Student: The target is the bacterial ferric uptake regulation protein, with this sequence: MDRLAIMLDKLKARQCRITPQRMAILKELASSTAHPTVETVYEKVKANFPTTSRATVYKTINLLKELNEILELGFADSGNRYDGNKPYPHPHLICTQCKKIIDPDLQSLTDMTRELTEETGFKIINHRLDFFGICPECQRAI

The starting minibinder is: WDDDFDEIFIRLDDDEYRLIRRVRRNGEVGFLLIYREDGREGYLYLTAEEVRLFLEAIFEGDPDPEVEIRRRR

This is the structural model for those sequences.
Amino acid sequence: MDRLAIMLDKLKARQCRITPQRMAILKELASSTAHPTVETVYEKVKANFPTTSRATVYKTINLLKELNEILELGFADSGNRYDGNKPYPHPHLICTQCKKIIDPDLQSLTDMTRELTEETGFKIINHRLDFFGICPECQRAI
Amino acid sequence: WDDDFDEIFIRLDDDEYRLIRRVRRNGEVGFLLIYREDGREGYLYLTAEEVRLFLEAIFEGDPDPEVEIRRRR
Repeated sequence: MDRLAIMLDKLKARQCRITPQRMAILKELASSTAHPTVETVYEKVKANFPTTSRATVYKTINLLKELNEILELGFADSGNRYDGNKPYPHPHLICTQCKKIIDPDLQSLTDMTRELTEETGFKIINHRLDFFGICPECQRAI
Repeated sequence: WDDDFDEIFIRLDDDEYRLIRRVRRNGEVGFLLIYREDGREGYLYLTAEEVRLFLEAIFEGDPDPEVEIRRRR
């Protein structure tokens, strides 16, 4: 399913105006796998839309958060990162040197979630699973 | 790319949008959306599907948009 189409449908259902600037912000958030910050999104959009404000980017992200169409990744020593490409709970692998984030394919997570539900009866609605390490590129630079 | 292209003007409320159809070297058809705000122009490259999504979003609240197509002679 097209992430941009879903975001647009939900924003239209909230009667949010879709301007070209907001379209550019949504397109960047829907397609990026780099887990951008607000500043990264703002700089990319502003390059082609000089009147874009950081406030517009924040407002668009906050709307997507209310709609559960973007994942906010908070880290203790850095600003928030965002994932509009996979807006559901999933594992992250973070390089502590270059701060790159990747989405590992961790098959055992489904089994862990099922096991927890069977043992406790909880309906699991969210999780956070982060791994911190050193990426291959940073290892080679040592 | 192809020098032959269409330009589409759309007026919706007080907003004007321009879409220029472009053909990339690999044969892909795309569009350049141009929008003017506060004396400054912004640009966004869109696929044909993204243009459809954008137009559907802006037309949903306005049943009578003004559309003009200008063709290269």

Tutor: All the structures and binding effects we discuss are computed predictions, not measurements.

Student: What are D15W, Y35I and R40F together likely to do to binding?

Tutor: They are predicted to diminish it greatly. The binder's loop residue D15 forms a salt bridge with target R17, while its strand residues Y35 and R40 rest against target P20 and Q21, and P50 and T51, respectively. The mutations remove both charges and an aromatic ring, and no reliable bound structure emerges.

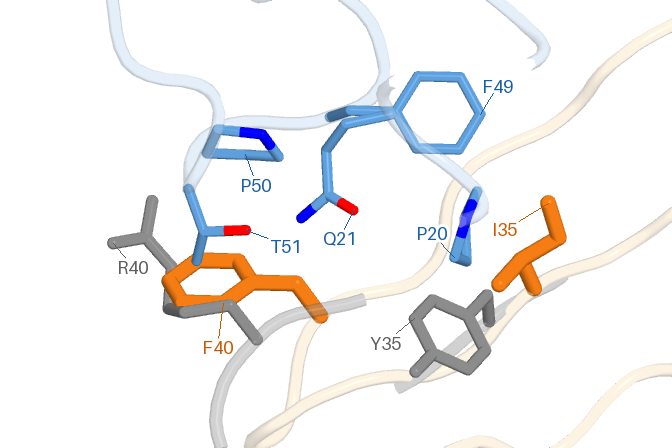
Y35I and R40F near target P20, Q21, F49, P50 and T51, with old side chains gray, new ones orange and target residues blue. Only one of the repeated predictions is pictured each time, with dashes for its possible hydrogen bonds; only those that persist from model to model count as bonds in the text.

Student: Does the binder attach better after R40V, E41K and L44Q?

Tutor: No, it is predicted to attach far less well, with no clear placement. All three lie on the binder's fourth strand. L44 covers target M23, A24 and F49, a greasy patch that may suit polar glutamine poorly. But the arginine beside target P50 also goes, and the marginal E41 reverses charge.

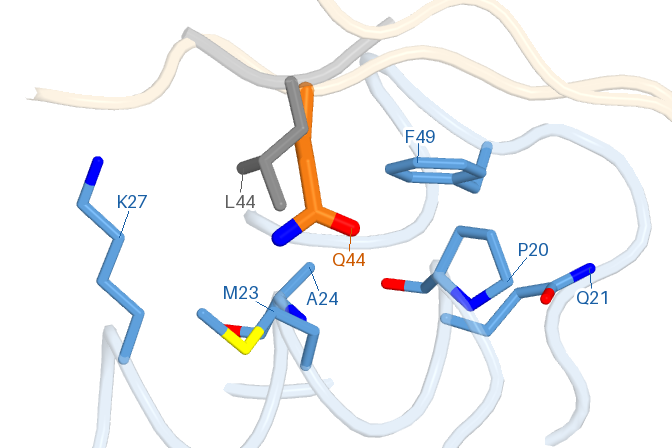
L44Q laid onto the earlier design's pose, near target M23, A24 and F49.

Student: Is the R40E, Y43Q, E56D variant a gain, a loss or neutral?

Tutor: A large predicted loss, and its docking is uncertain. R40E reverses the charge beside target P50 and T51. Binder Y43 bonds to target N48 backbone to backbone, which glutamine could also do, and E56 only grazes target K12. Position 40 changes in every variant so far, but never alone, so it is only a suspect.

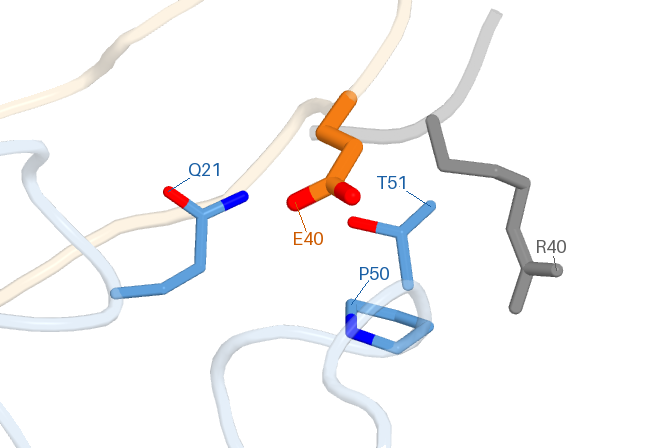
R40E laid onto the earlier design's pose, near target Q21, P50 and T51.

Student: Do D15P, E50M and F54A give a gain of affinity?

Tutor: No, predicted affinity falls sharply, leaving no dependable model of the complex. The binder gives up the charges that pair D15 with target R17 and E50 with target K27. On its helix, alanine probably cannot fill the space F54 occupies against target I18, P20 and M23. We keep the starting design.

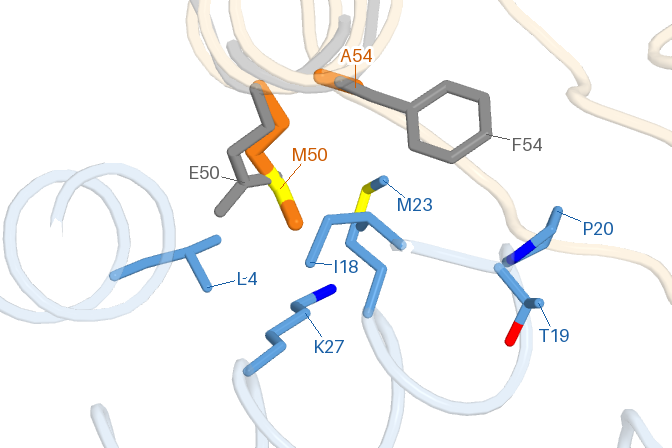
E50M and F54A near target L4, I18, P20, M23 and K27.

Student: What are R18A, L44M and D62E likely to do?

Tutor: They are expected to enhance binding. Binder M44, flexible and still hydrophobic, keeps leucine's contacts and adds target P20. In a binder loop, the longer E62 reaches target R17 for a salt bridge that aspartate does not make. Binder E16 replaces D15 as another partner of R17, and Y43 engages target N48 more closely, though Y17 leaves target P20 and F54 leaves target I18. Binder position 18 makes no lasting contact either way. The credit cannot be divided, and all three mutations carry forward as the best design so far.

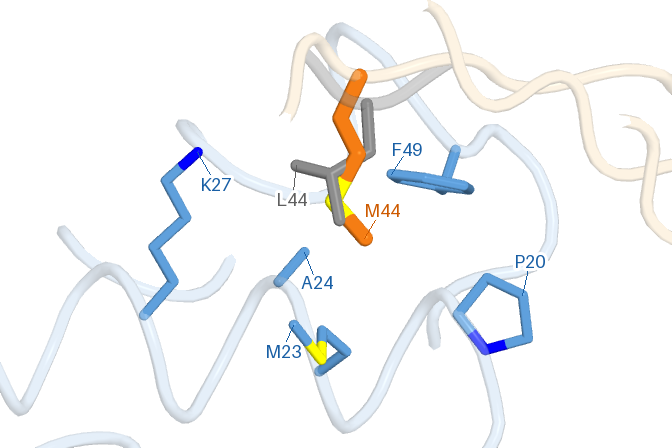
L44M near target P20, M23, A24, K27 and F49.

Student: With G42S added, does it attach better?

Tutor: No, predicted attachment is much poorer, and the binder finds no convincing position. Its G42 skims target N48, F49 and P50, next to the backbone bond at binder position 43. Since even serine is costly, I infer that this spot needs glycine's small size or backbone freedom.

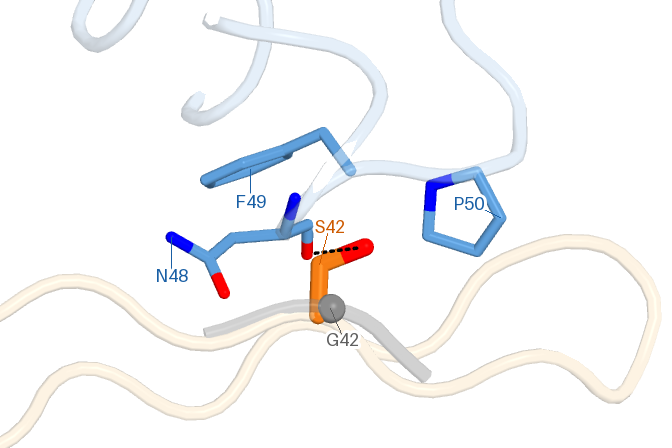
G42S near target N48, F49 and P50.

Student: How would you label E56L, A57P and E62F: gain, loss or neutral?

Tutor: A heavy loss in the prediction, with the binding mode unresolved. Binder A57 nestles against target K12 and I18, and proline there may distort the helix. Phenylalanine cannot keep E62's salt bridge to target R17, and E56L removes a charge near target K12.

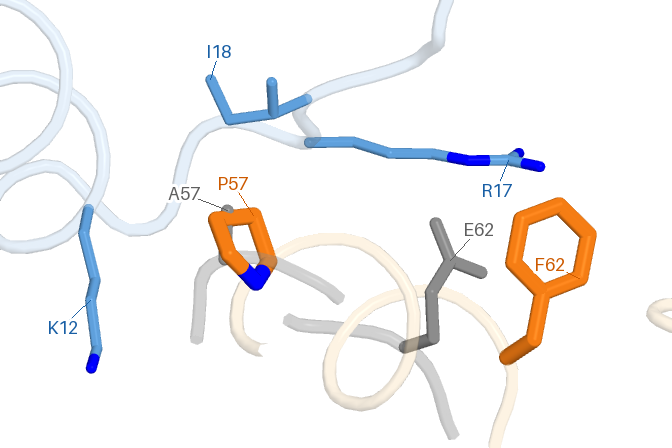
A57P and E62F near target K12, R17 and I18.

Student: Is E16W with L46H and F54A a gain-of-affinity combination?

Tutor: No, computed affinity drops steeply, and no trustworthy arrangement appears. Binder E16 loses the charge that pairs with target R17, L46 turns more polar at the fringe of target M23 and K27, and F54 loses the ring covering target P20 and M23. F54A accompanies a large loss again, though again not alone.

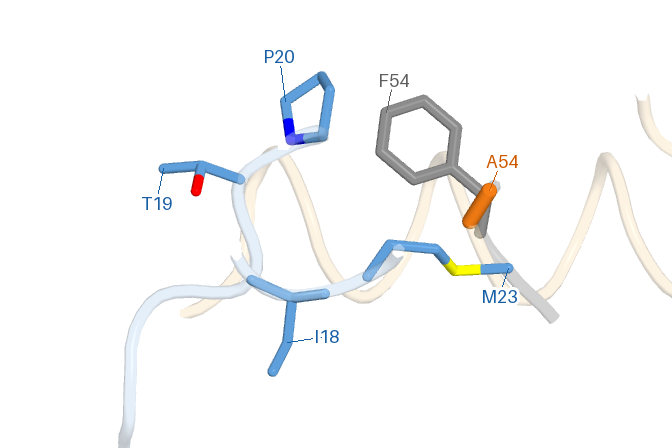
F54A laid onto the earlier design's pose, near target I18, T19, P20 and M23.

Student: What's the likely effect of E16Y, E37Y and A57Y?

Tutor: Predicted binding is much weaker, despite new contacts. Binder Y57 spreads over target L8, L11, K12, C16 and I18, and bonds to the C16 backbone. Y16 trades the salt bridge with target R17 for contact with P20 and a bond to the I18 backbone. Y37 touches target T19 but gives up hydrogen bonds to Q21 and T51. Binder Y43's backbone bond to target N48 also disappears, so the added bulk may push the binder out of register.

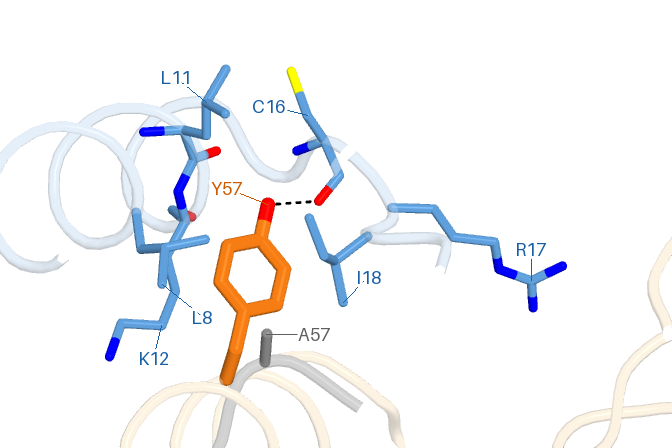
A57Y near target L8, L11, K12, C16, R17 and I18.

Student: Do E16G, E41K and L53Y make it attach better?

Tutor: No, far less well in the model, which cannot place it with confidence. Binder L53 fits against target L4, A5 and L8, where tyrosine may be too large. Meanwhile, E16G removes a salt bridge to target R17, and E41K reverses a charge near target N48 and P50.

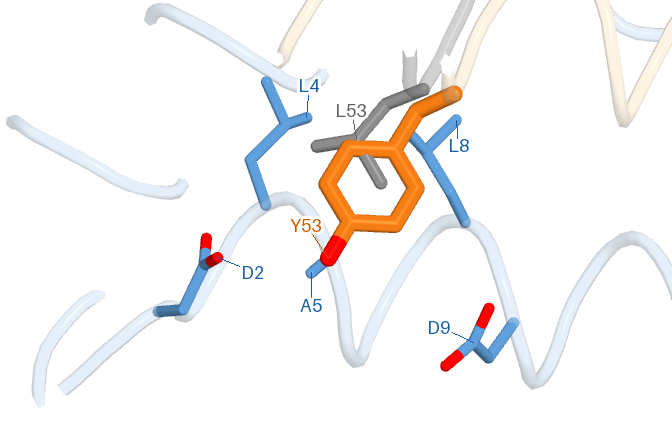
L53Y near target D2, L4, A5, L8 and D9.

Student: Gain, loss or neutral for L12M?

Tutor: A predicted gain. On the binder's first strand, leucine just brushes target R17, whereas methionine also brushes P20. Its reach may help, but such faint contacts explain little, and binder A57 loses touch with target K12. This becomes the best design so far.

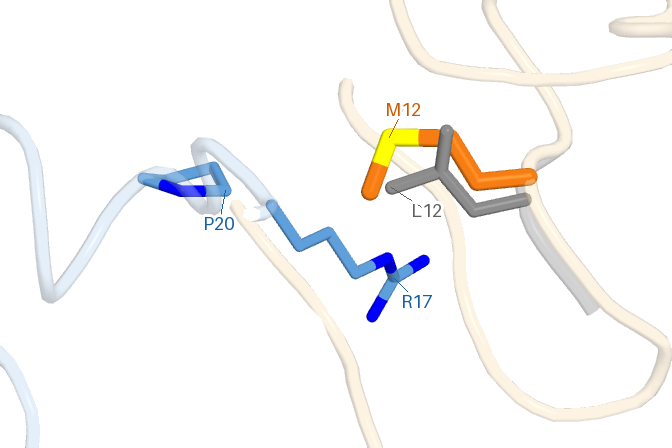
L12M near target R17 and P20.

Student: Is Y35F a gain-of-affinity mutation?

Tutor: No, it reduces predicted affinity. Either ring on the binder's third strand lies against target P20 and F49, and binder M12 even settles more firmly on P20. The hydroxyl seems useful, but the contacts don't show why.

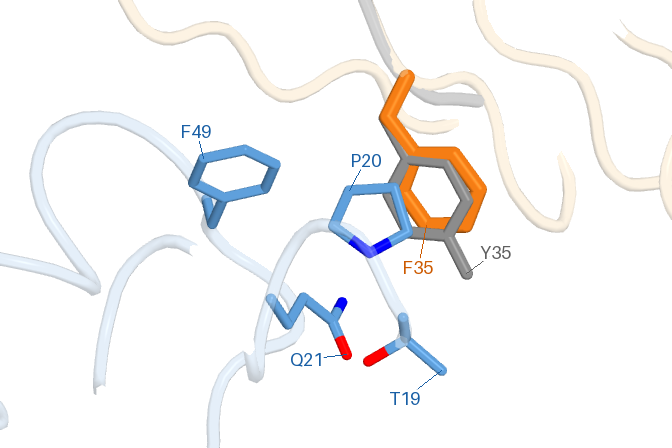
Y35F near target T19, P20, Q21 and F49.

Student: What are E37R, G42Y and E56L likely to do to binding?

Tutor: They are predicted to diminish it severely. Binder E37 sits lightly by target Q21 and T51, while arginine there puts a positive charge near target R17. Y42 gains contact with target F49 and P50 and a hydrogen bond to T51, but neighbouring Y43 loses its hold on target N48, which fits a need for glycine at 42. L56, like the glutamate, hardly meets target K12.

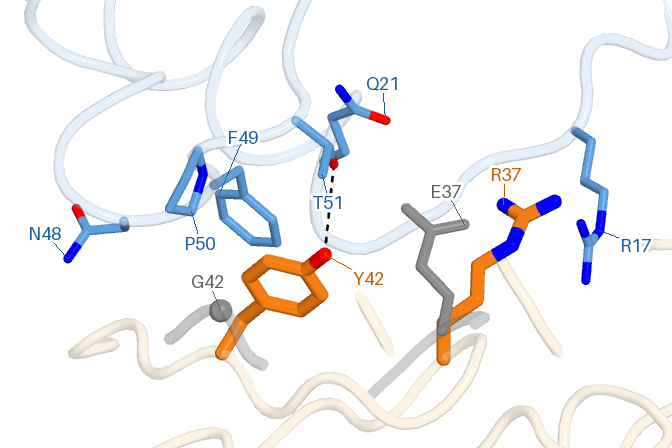
G42Y and E37R near target R17, Q21, N48, F49, P50 and T51.

Student: Does A57W alone improve attachment?

Tutor: No, it is expected to attach much less well. Binder A57 touches target I18. Tryptophan adds target K12, but binder L53, a helical turn away, loses target L4. A large ring here probably props the helix away from the target.

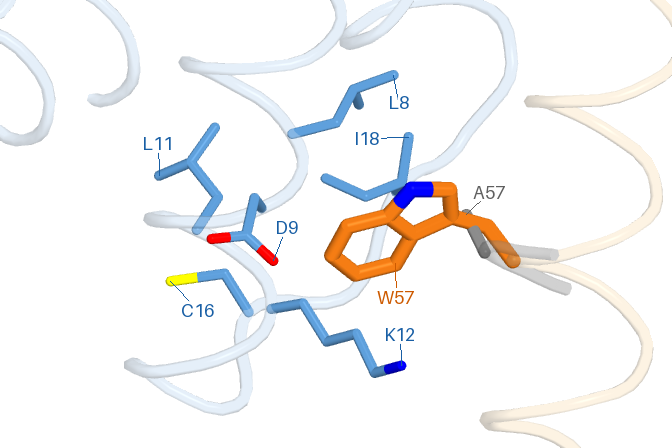
A57W near target L8, D9, L11, K12, C16 and I18.

Student: Which label fits L33Y, G42R and E56Q?

Tutor: Loss, a large one by prediction, with no credible docking. Binder L33 leans on target P20, where tyrosine adds bulk, and E56Q neutralizes a charge near target K12. G42R puts a long side chain beside target N48, F49 and P50, where even serine is disfavored.

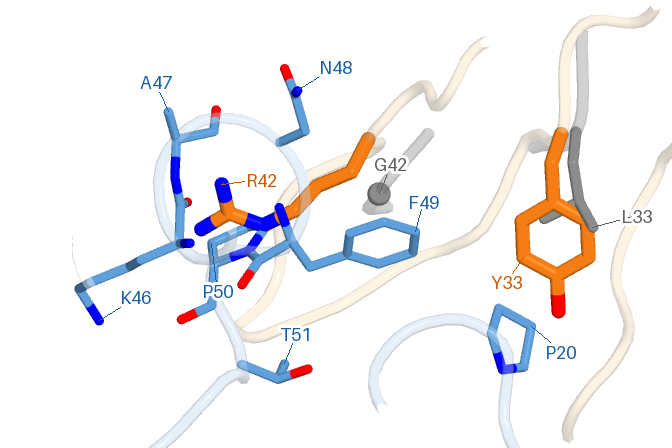
L33Y and G42R laid onto the earlier design's pose, near target P20, N48, F49 and P50.

Student: Does affinity rise with M44V, L53W and E62D?

Tutor: No, modelled affinity plunges, and the binder's position is unclear. Its V44 may be too short to cover target P20, M23, A24 and F49 as methionine does. W53 may crowd target L4, A5 and L8, and D62 restores the shorter acid that makes no steady contact with target R17 in the starting design.

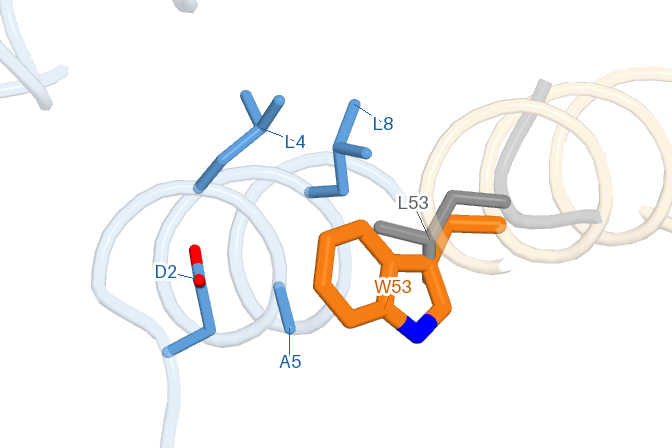
L53W near target D2, L4, A5 and L8.

Student: What should I expect from E41N, Y43F and L53I?

Tutor: A steep decline in predicted binding. Binder position 41 stays peripheral. F43 keeps the backbone pairing with target N48 but loses tyrosine's additional hydrogen bond. I53 holds target A5 and L8 but loses L4, and binder E60 slips off target K12. Isoleucine branches closer to the backbone than leucine and may suit this helix less well, though its effect isn't isolated.

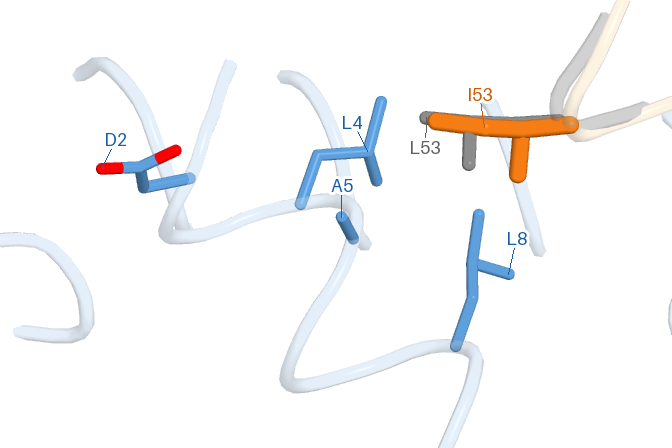
L53I near target D2, L4, A5 and L8.

Student: Does the binder attach better after Y43Q, E49R and G61V?

Tutor: Yes, it is predicted to attach better. On the binder's helix, E49R turns a like-charge encounter with target D2 into a salt bridge. V61 meets target K12, Q15 and C16, where glycine has no steady contact. Q43 keeps the backbone pairing with target N48, so the ring appears dispensable, and the earlier loss involving Y43Q may reflect its companions. Binder M12 now rests on target T19 and P20, while M44 shifts from target P20 and M23 toward N48. The three mutations share the credit and enter the best design so far.

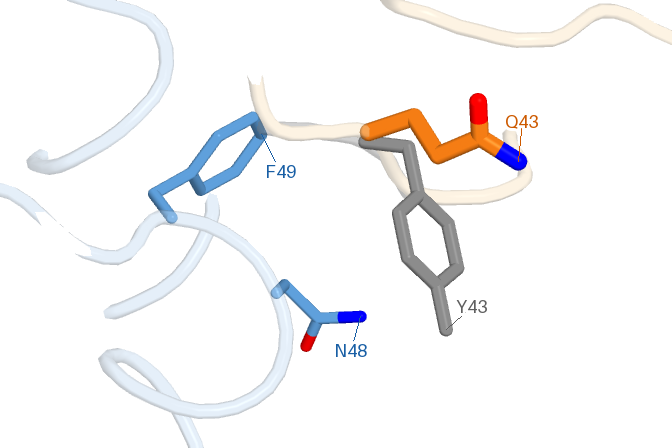
Y43Q near target N48 and F49.

Student: Are L19V, G39E and I69V a gain, a loss or neutral?

Tutor: About neutral in the prediction. These binder positions, two in strands and one in a loop, have no lasting target contact before or after. They are not carried forward.

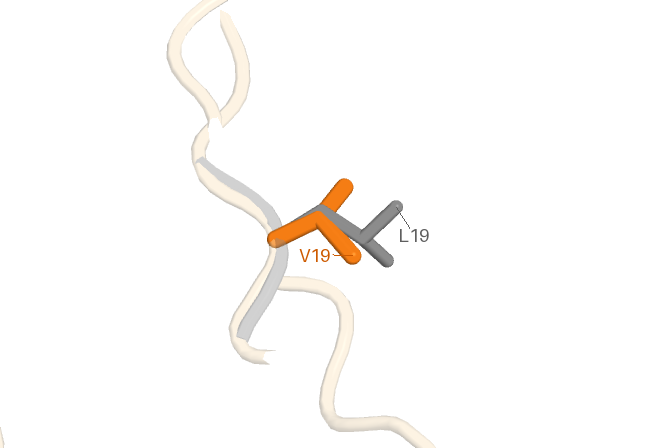
L19V, with no target residue close enough to be drawn.

Student: Which design is best overall?

Tutor: The one carrying L12M, R18A, Y43Q, L44M, E49R, G61V and D62E. It has a confidently modelled interface and is predicted to bind far better than the start: WDDDFDEIFIRMDDDEYALIRRVRRNGEVGFLLIYREDGREGQMYLTAREVRLFLEAIFEVEPDPEVEIRRRR

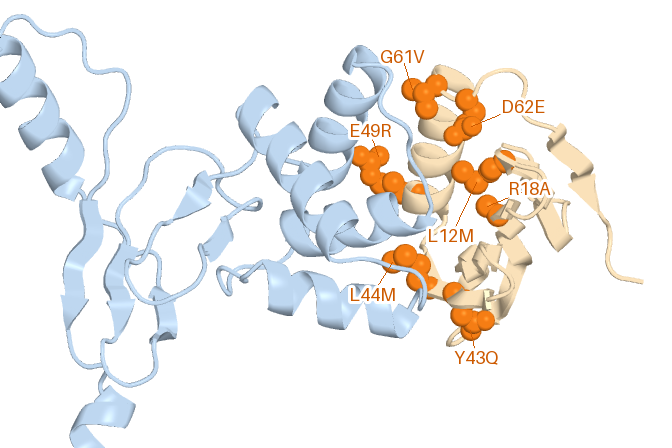
The final complex, with the target pale blue, the binder pale orange and side chains that differ from the start as orange spheres.

Student: So what does this target want from a binder?

Tutor: The predictions favor a close hydrophobic fit from both sheet and helix. Binder M12, L33, Y35 and F54 surround target P20, with tyrosine preferred to phenylalanine at 35, and flexible M44 covers target A24 and F49. Along the helix, they favor leucine at 53 against target L4, A5 and L8, small alanine at 57 against I18, and valine at 61 by Q15 and C16.

Around that core, they favor complementary charges: binder E16 and E62 for target R17, E50 for target K27, and R49 for target D2. The fourth strand offers backbone bonds from binder positions 43 and 45 to target N48 and K27, with glycine kept at 42. Binder E37 bonds to target Q21 and T51, and R40 lies against P50 and T51.

The clearest things to avoid are a side chain at binder position 42, a bulky ring at 57 and losing the hydroxyl at 35. Replacing R40 or L53, shrinking F54, or putting a short or polar residue at 44 also looks unfavorable, though that evidence comes only from combined mutations.